Researcher: The target is ribosomal silencing factor RsfS from an Elusimicrobiota bacterium.

Target sequence: MKDKKYYKKLAVDAARISDNKKAENTVIYDVETKTGLFYYAIITEGISSPQINAIEEEISKKFKTEKNEFLLHRDGVFSEEWKVLDYGGLVIHIFDKEKRDFYGIDKIYSDCEKVSWKLKTKKTEEPKKIKSRRKTIR

Starting minibinder: MSAEEKRERRRRLYEIYLKVRKALEDFAEEVERRVGDKEIVERVKKAVDELKLPLKPILIILVSQ

Structure prediction before any mutation:
């Protein structure tokens, strides 16, 4: 039986997949208290139809191949502005950036708690410490 | 409204949502089976797809009331 913890991991994974595909302004909402039916909703955005399609395809492909998780519903097959991936306990909205505010779906979730999904990863920007030698020129 | 009454209302709304989705899909399938004009069939499939997009957001509004 899939529980809230299972869907939280799915939601975090979907958000990270979206980020890897250069999606922006990705938010995970905990919708259990508000709905009593579902656990999480994700809203994310891309800047073009090809990018939105790529985000949709990557999430569904990785969920299918890596997690044996299949869509319950897929909506917006013909849309260039809005895709919905519904996994039952998790629903994912992928918008065109310029249309996200027009549809106003974020307002539905505005009173919901957000879920943190970014890994705390420090960029290791310092090259290897090749120590005993000075490289600095002033 | 009691917690039990709220759960039952939410379940009923979810069942209505599923019935609406199925009716739209069944109608599009019937059109595809019986209508020979491919362009009309494609227009109906697109319209059904567009009608389905807001259904989950609307369900969430309804169950939150």
């Amino acid at each position: 039986m899939k529980d809230k913890k299972y869907y939280k991991k799915l939601a975090v994974d979907a958000a990270r997949i979206s980020d890897n595909k250069k999606a922006e302004n990705t938010v995970i909402y905990d919708v259990e208290t508000k709905t009593g039916l579902f656990y999480y909703a994700i809203i994310t955005e891309g800047i073009s139809s090809p990018q939105i399609n790529a985000i949709e395809e990557e999430i569904s492909k990785k969920f299918k191949t890596e997690k044996n998780e299949f869509l319950l519903h897929r909506d917006g097959v013909f849309s260039e502005e809005w895709k919905v991936l519904d996994y039952g306990g998790l629903v994912i909205h992928i918008f065109d950036k310029e249309k996200r505010d027009f549809y106003g779906i974020d307002k539905i979730y505005s009173d919901c708690e957000k879920v943190s999904w970014k890994l705390k990863t420090k960029k290791t920007e310092e090259p290897k410490k090749i120590k005993s030698r000075r490289k600095t020129i002033r | 409204m009691s917690a039990e009454e709220k759960r039952e209302r939410r379940r009923r709304l979810y069942e209505i949502y599923l019935k609406v989705r199925k009716a739209l899909e069944d109608f599009a399938e019937e059109v595809e089976r019986r209508v020979g004009d491919k362009e009309i069939v494609e227009r109906v499939k697109k319209a059904v797809d567009e009608l389905k997009l807001p259904l989950k957001p609307i369900l969430i509004i309804l169950v939150s009331q």

Modeller: All structures here are computed rather than measured, so every effect on binding is a prediction.

Researcher: The first round is R10Q/L53Q. Binder R10, in helix 1, hydrogen-bonds to the backbone of the target's T35 and rests against T35, G36 and L37. Binder L53, in helix 2, lies against the target's D75, G76, W82 and V84. What happens?

Modeller: The pair is predicted to impair binding severely, and no reliable binding pose emerges. Glutamine is shorter than arginine and more polar than leucine, so both sites may suffer, but their effects can't be separated. The starting design remains the current lead.

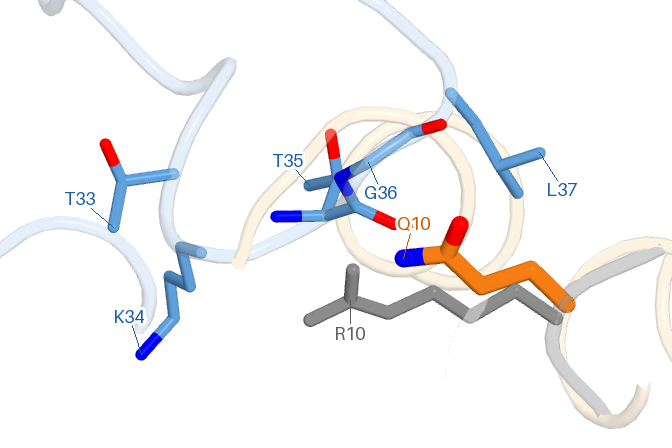
R10Q, with the variant laid onto the earlier pose near target residues T33 to L37; old side chains are gray, new ones orange and target residues blue. Only one of the repeated predictions is pictured each time, with dashes for its possible hydrogen bonds; some don't hold up in repeat predictions, and the text doesn't count them.

Researcher: What about P57Y? This helix 2 proline touches the target's W82, H93 and I105.

Modeller: It is predicted to improve binding greatly and becomes the current lead. The tyrosine lies against the target's Y103 and I105 and hydrogen-bonds to the Y103 backbone. A larger hydrophobic side chain probably covers this patch better, and replacing proline restores a backbone amide that may steady the helix. Neighboring contacts adjust too, with binder L59 now reaching the target's L37.

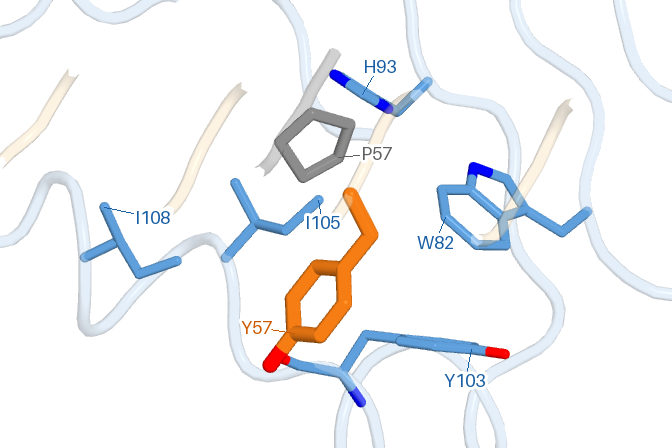
P57Y beside target W82, H93, Y103, I105 and I108.

Researcher: Next is E42V/E50S, both in helix 2. E42 only grazes the target's F78, and E50 grazes F78 and S79.

Modeller: The predicted effect is neutral, so the current lead stays. Neither new residue keeps a steady contact with the target. These glutamates sit at the rim and seem to contribute little through their charge or their glancing contacts.

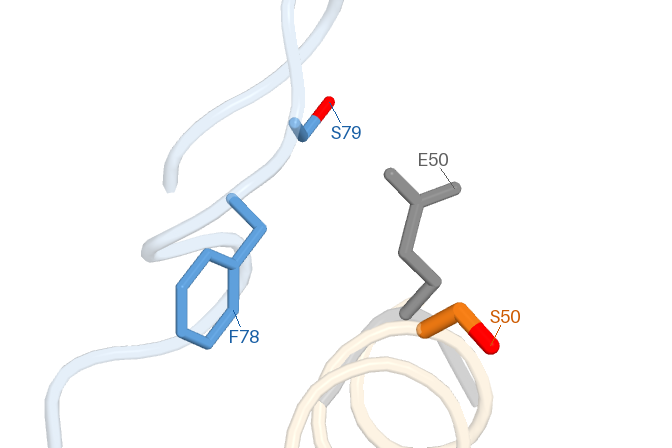
E50S near target F78 and S79.

Researcher: And E39G? That helix 2 glutamate has no lasting contact with the target.

Modeller: It is predicted to be strongly deleterious and is dropped. The glycine makes no steady contact either, and the small rearrangements elsewhere don't explain the loss. Glycine's flexibility may destabilize the helix that carries most of the interface.

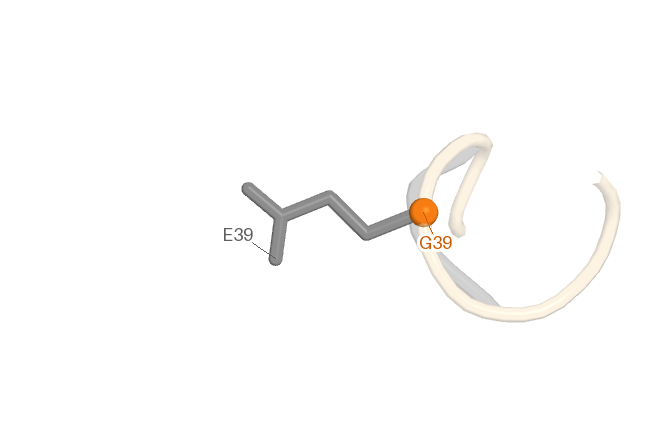
E39G, with the old binder laid onto the new pose and no target residue close enough to draw.

Researcher: How does L59M fare? The leucine, in helix 2, rests on the target's L37.

Modeller: This mutation is predicted to be tolerated, with no real gain, and isn't kept. Methionine gives up the L37 contact and binder R10 loses its hydrogen bond to the target's T35, while binder K56 gains a salt bridge to the target's D75. Those changes may offset each other, or the leucine's contact may simply be minor.

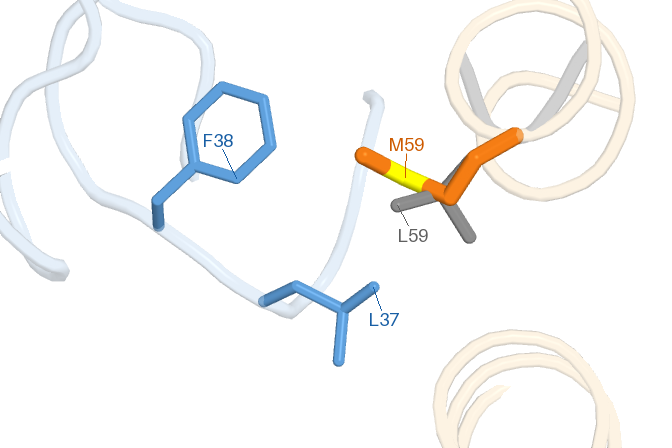
L59M near target L37 and F38.

Researcher: Then Y14N/Y57G. Binder Y14, in helix 1, touches the target's L37. Binder Y57 has its contacts with the target's Y103 and I105, including the backbone hydrogen bond.

Modeller: The predicted effect is strongly negative, with no dependable pose, and the current lead stands. Removing both rings strips hydrophobic surface from both helices, and glycine may also loosen helix 2. Either mutation could be responsible.

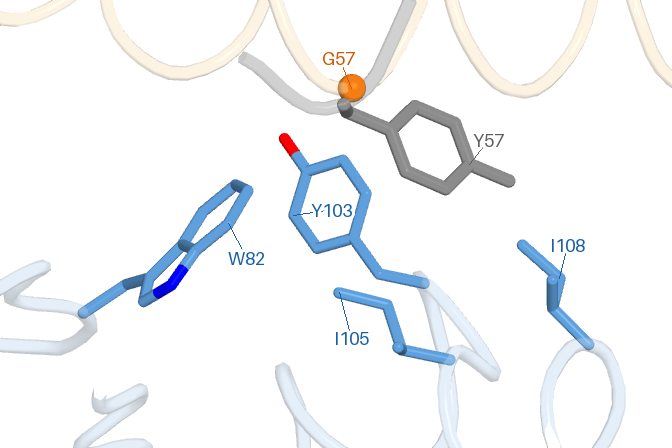
Y57G, with the variant laid onto the earlier pose beside target W82, Y103, I105 and I108.

Researcher: What does K56Q/V63W do? In helix 2, K56 forms a salt bridge with the target's D86, and V63 sits against the target's T35 and L37.

Modeller: Together they are predicted to be highly damaging, so neither is carried forward. Q56 touches the target's W82, V84 and H93, but a neutral amide can't replace the salt bridge. W63 contacts the target's T35 and F38 and leaves L37. Lost charge pairing, excess bulk or both could account for it.

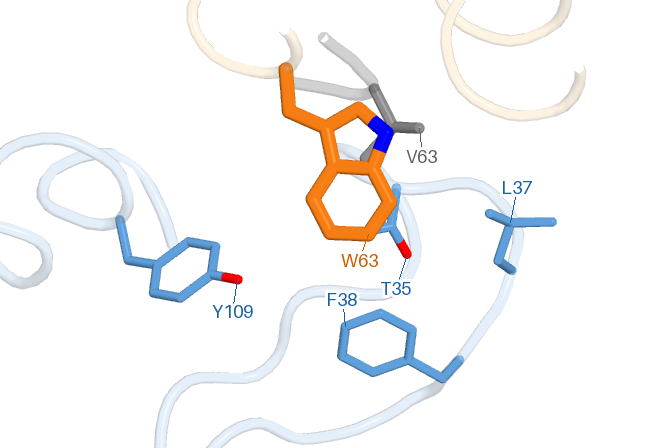
V63W among target T35, L37, F38 and Y109.

Researcher: Now Y57F/I61M. Binder Y57 hydrogen-bonds to the target's Y103 backbone and contacts Y103 and I105. I61, a turn further along helix 2, just brushes the target's I108.

Modeller: The combination is predicted to be neutral, leaving the current lead in place. F57 still lies against Y103 and I105, while M61 has no steady contact. Phenylalanine lacks the hydroxyl and loses the hydrogen bond, which suggests that hydrophobic coverage matters more here.

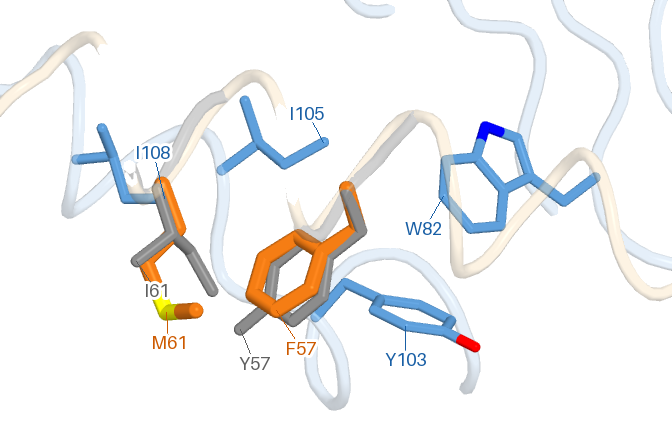
Y57F/I61M with target W82, Y103, I105 and I108.

Researcher: What about R10L alone? In the current lead, the arginine hydrogen-bonds to the backbone of the target's K34 and T35 and leans on T35 and G36.

Modeller: It is predicted to impair binding sharply and is set aside. Leucine retains contact with T35 but cannot donate side-chain hydrogen bonds. The exposed backbone here probably favors a long donor such as arginine. Binder I60 also loses touch with the target's Y109.

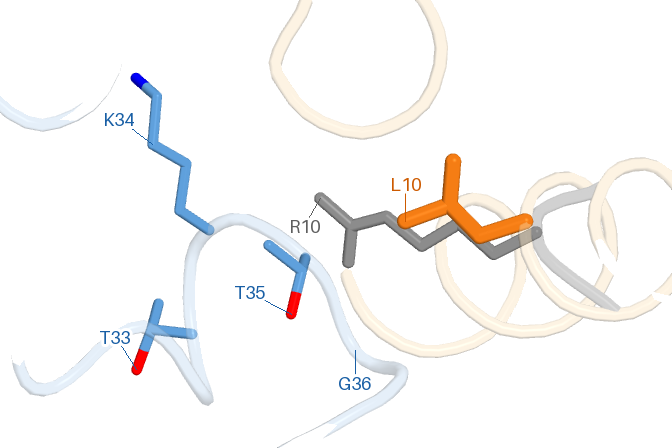
R10L beside target T33, K34, T35 and G36.

Researcher: And V63P? That valine lies near the end of helix 2, against the target's T35 and L37.

Modeller: The predicted effect is negative and large, so valine stays. Proline only skims the target's K34, and the binder shifts, separating its Y14 from the target's L37 and its R21 from the target's H73. Proline probably distorts the end of the helix, which could explain such distant changes.

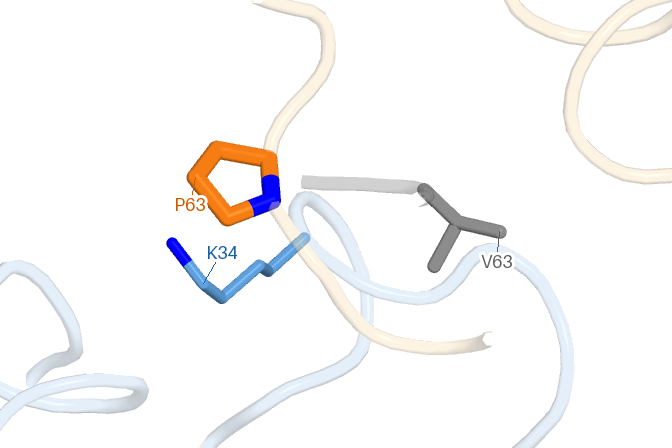
V63P near target K34, with the old binder laid onto the new pose.

Researcher: Next comes I60L. This helix 2 isoleucine nestles against the target's I108 and Y109.

Modeller: The swap is predicted to be very deleterious and isn't adopted. L60 has no steady target contact, although neighboring binder I61 picks up I108. Binder R21 also loses its hydrogen bond to the target's H73. Leucine is the same size as isoleucine but branches further from the backbone, so this site appears to select for shape as well as hydrophobicity.

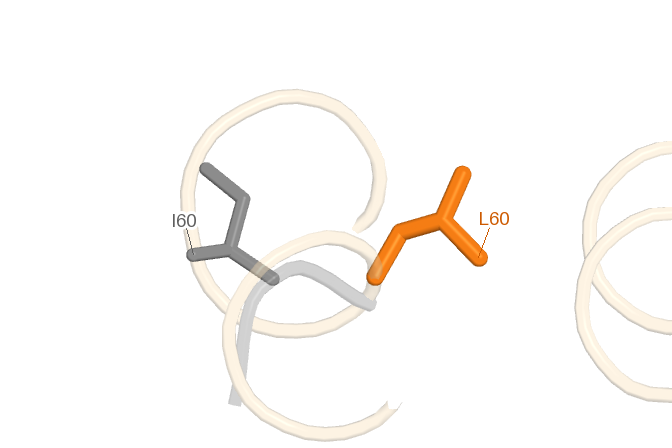
I60L, with the old binder laid onto the new pose and no target residue near enough to show.

Researcher: How about Y14H/E42L? Binder Y14 rests on the target's L37, and binder E42 makes glancing contact with the target's F78.

Modeller: These are predicted to impair binding substantially, and the current lead is unchanged. L42 does settle against F78, but H14 has no steady contact. The pose moves, and binder R10 loses its hydrogen bonds to the target's K34 and T35. A smaller, more polar ring at 14 may anchor helix 1 poorly, though L42 could also be pulling the binder out of position.

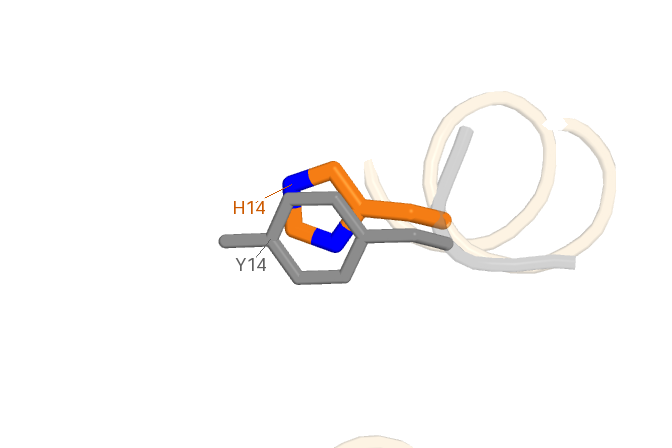
Y14H, with the old binder laid onto the new pose and no target residue within drawing range.

Researcher: Then Y14F/E50L. The binder's tyrosine contacts the target's L37, while its glutamate brushes the target's F78 and S79.

Modeller: This pair is predicted to be severely damaging and is discarded. No trustworthy pose is found, so there are no new contacts to interpret. The tyrosine hydroxyl may matter, or leucine may suit the rim less well than serine did. Y14 hasn't been changed alone, so its role stays uncertain.

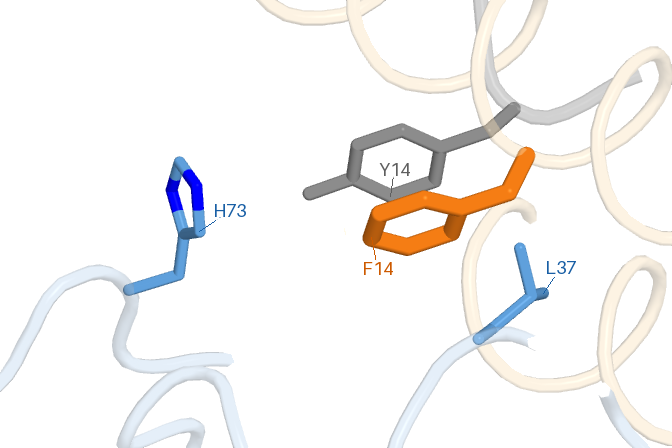
Y14F with target L37 and H73.

Researcher: What does R10Y do? It replaces the binder arginine that hydrogen-bonds to the target's K34 and T35 backbone and touches T35 and G36.

Modeller: A strongly negative effect is predicted, so arginine stays. The ring lies against the target's T35, L37 and F38, but the backbone hydrogen bonds are gone, and binder L59 and V63 lose contact with L37. As with leucine, hydrophobic contact seems a poor substitute for arginine's reach and hydrogen bonding.

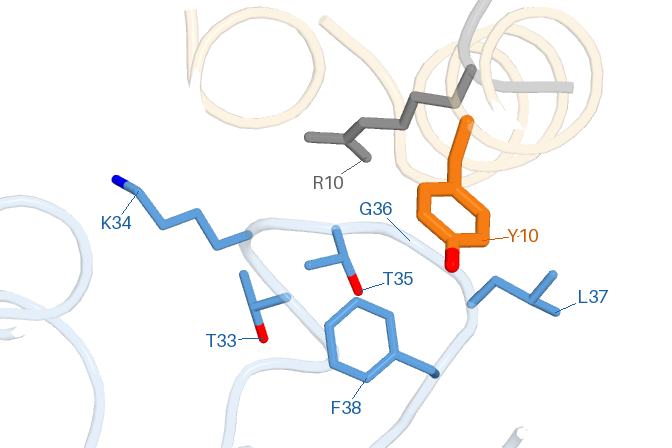
R10Y alongside target residues T33 to F38.

Researcher: And L53Y/L59F? Binder L53 fits against the target's D75, G76, W82 and V84, and binder L59 against the target's L37.

Modeller: They are predicted to be heavily deleterious, yielding no credible pose, and aren't kept. The closely surrounded site at 53 may lack room for a ring. Methionine's tolerance at 59 points the same way, but doesn't rule out trouble from phenylalanine there.

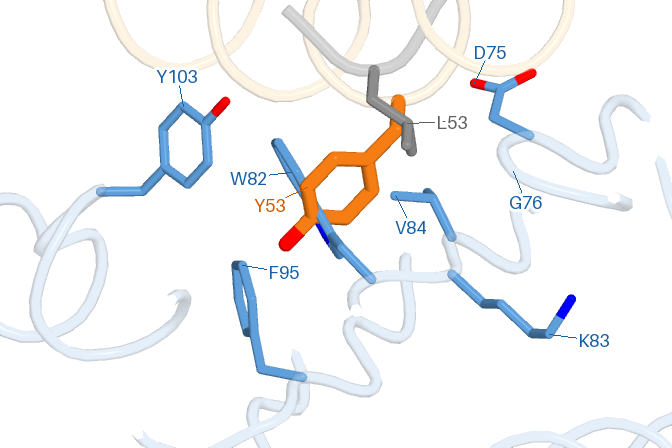
L53Y, with the variant laid onto the earlier pose among target D75, G76, W82, K83, V84, F95 and Y103.

Researcher: What about Y57L? The binder's tyrosine covers the target's Y103 and I105 and hydrogen-bonds to the Y103 backbone.

Modeller: Leucine is predicted to be tolerated, with binding about level, so the current lead keeps tyrosine. L57 contacts the target's W82 and I105. Neither the ring nor the hydrogen bond appears essential. The earlier gain probably came from putting a sizable hydrophobic residue in place of a helix-straining proline.

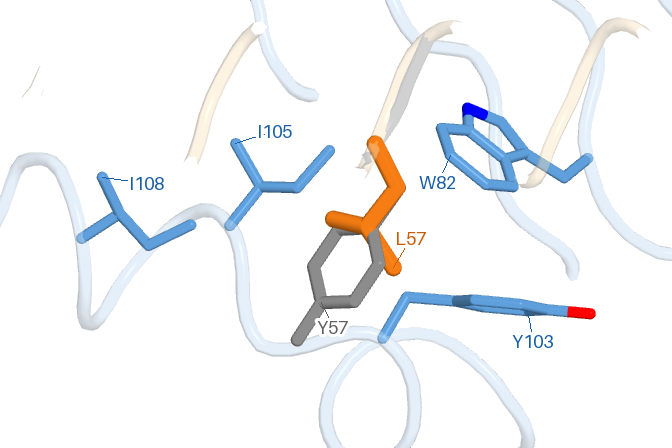
Y57L beside target W82, Y103, I105 and I108.

Researcher: Next is E42M/P54G, both in helix 2. E42 grazes the target's F78, and P54 grazes the target's W82.

Modeller: The pair is predicted to be advantageous and becomes the current lead. M42 lies against F78, joined by binder K45, while G54 makes no steady contact. Binder R21 gains a hydrogen bond to the target's R74 backbone, and binder K56 reaches the target's V84. Flexible methionine may suit the aromatic ring, and removing proline may relax the helix. Neither mutation is isolated, and leucine at 42 also reached F78 in a variant that fared badly.

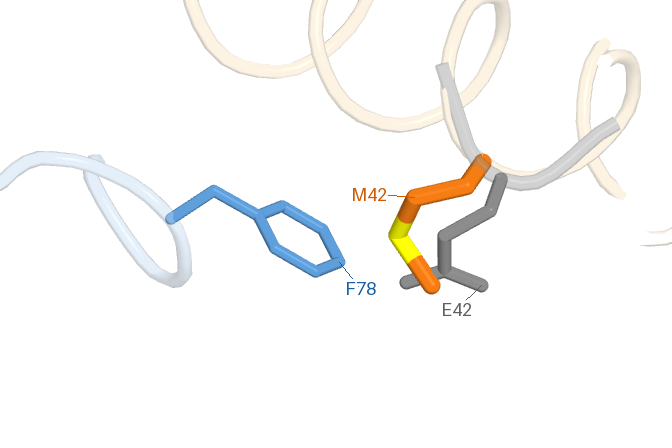
E42M next to target F78.

Researcher: Which design is best overall?

Modeller: The one carrying E42M/P54G/P57Y, which is predicted to bind far better than the start, with a confidently modelled interface.

Final sequence: MSAEEKRERRRRLYEIYLKVRKALEDFAEEVERRVGDKEIVMRVKKAVDELKLGLKYILIILVSQ

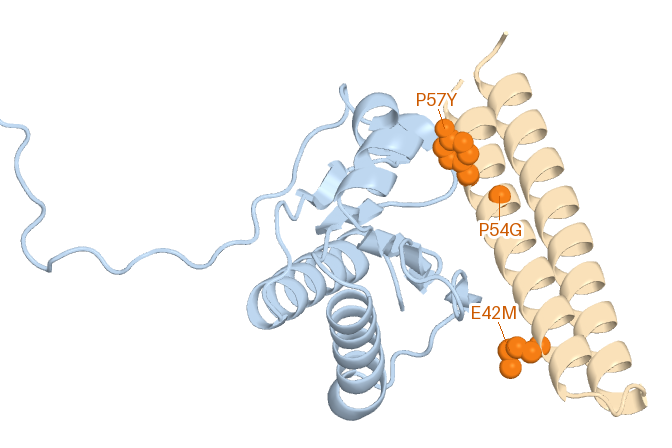
The final complex, with the target pale blue, the binder pale orange and the side chains that differ from the start as orange spheres.

Researcher: So what does this target want from a binder?

Modeller: The predictions favor a hydrophobic face on helix 2. Binder position 57 takes tyrosine, phenylalanine or leucine against the target's I105 and its aromatic neighbors, and position 60 prefers isoleucine against the target's I108 and Y109. Leucine at 53, valine at 63 and tyrosine at 14 are worth retaining, though much of that evidence comes from paired mutations. Methionine at 42 is favored together with glycine at 54.

Around that face, the clearest polar preference is binder R10, bonding to the target's K34 and T35 backbone. The best model also pairs binder K56 with target D86, binder R21 with target H73 and D75, and binder D49 with the target's backbone from G76 to F78, although R21 and D49 were never varied.

The predictions argue against hydrophobic replacements for R10, leucine at 60, proline at 57 or 63, and glycine at 39. More tentatively, they discourage bulky rings at 53 and 63.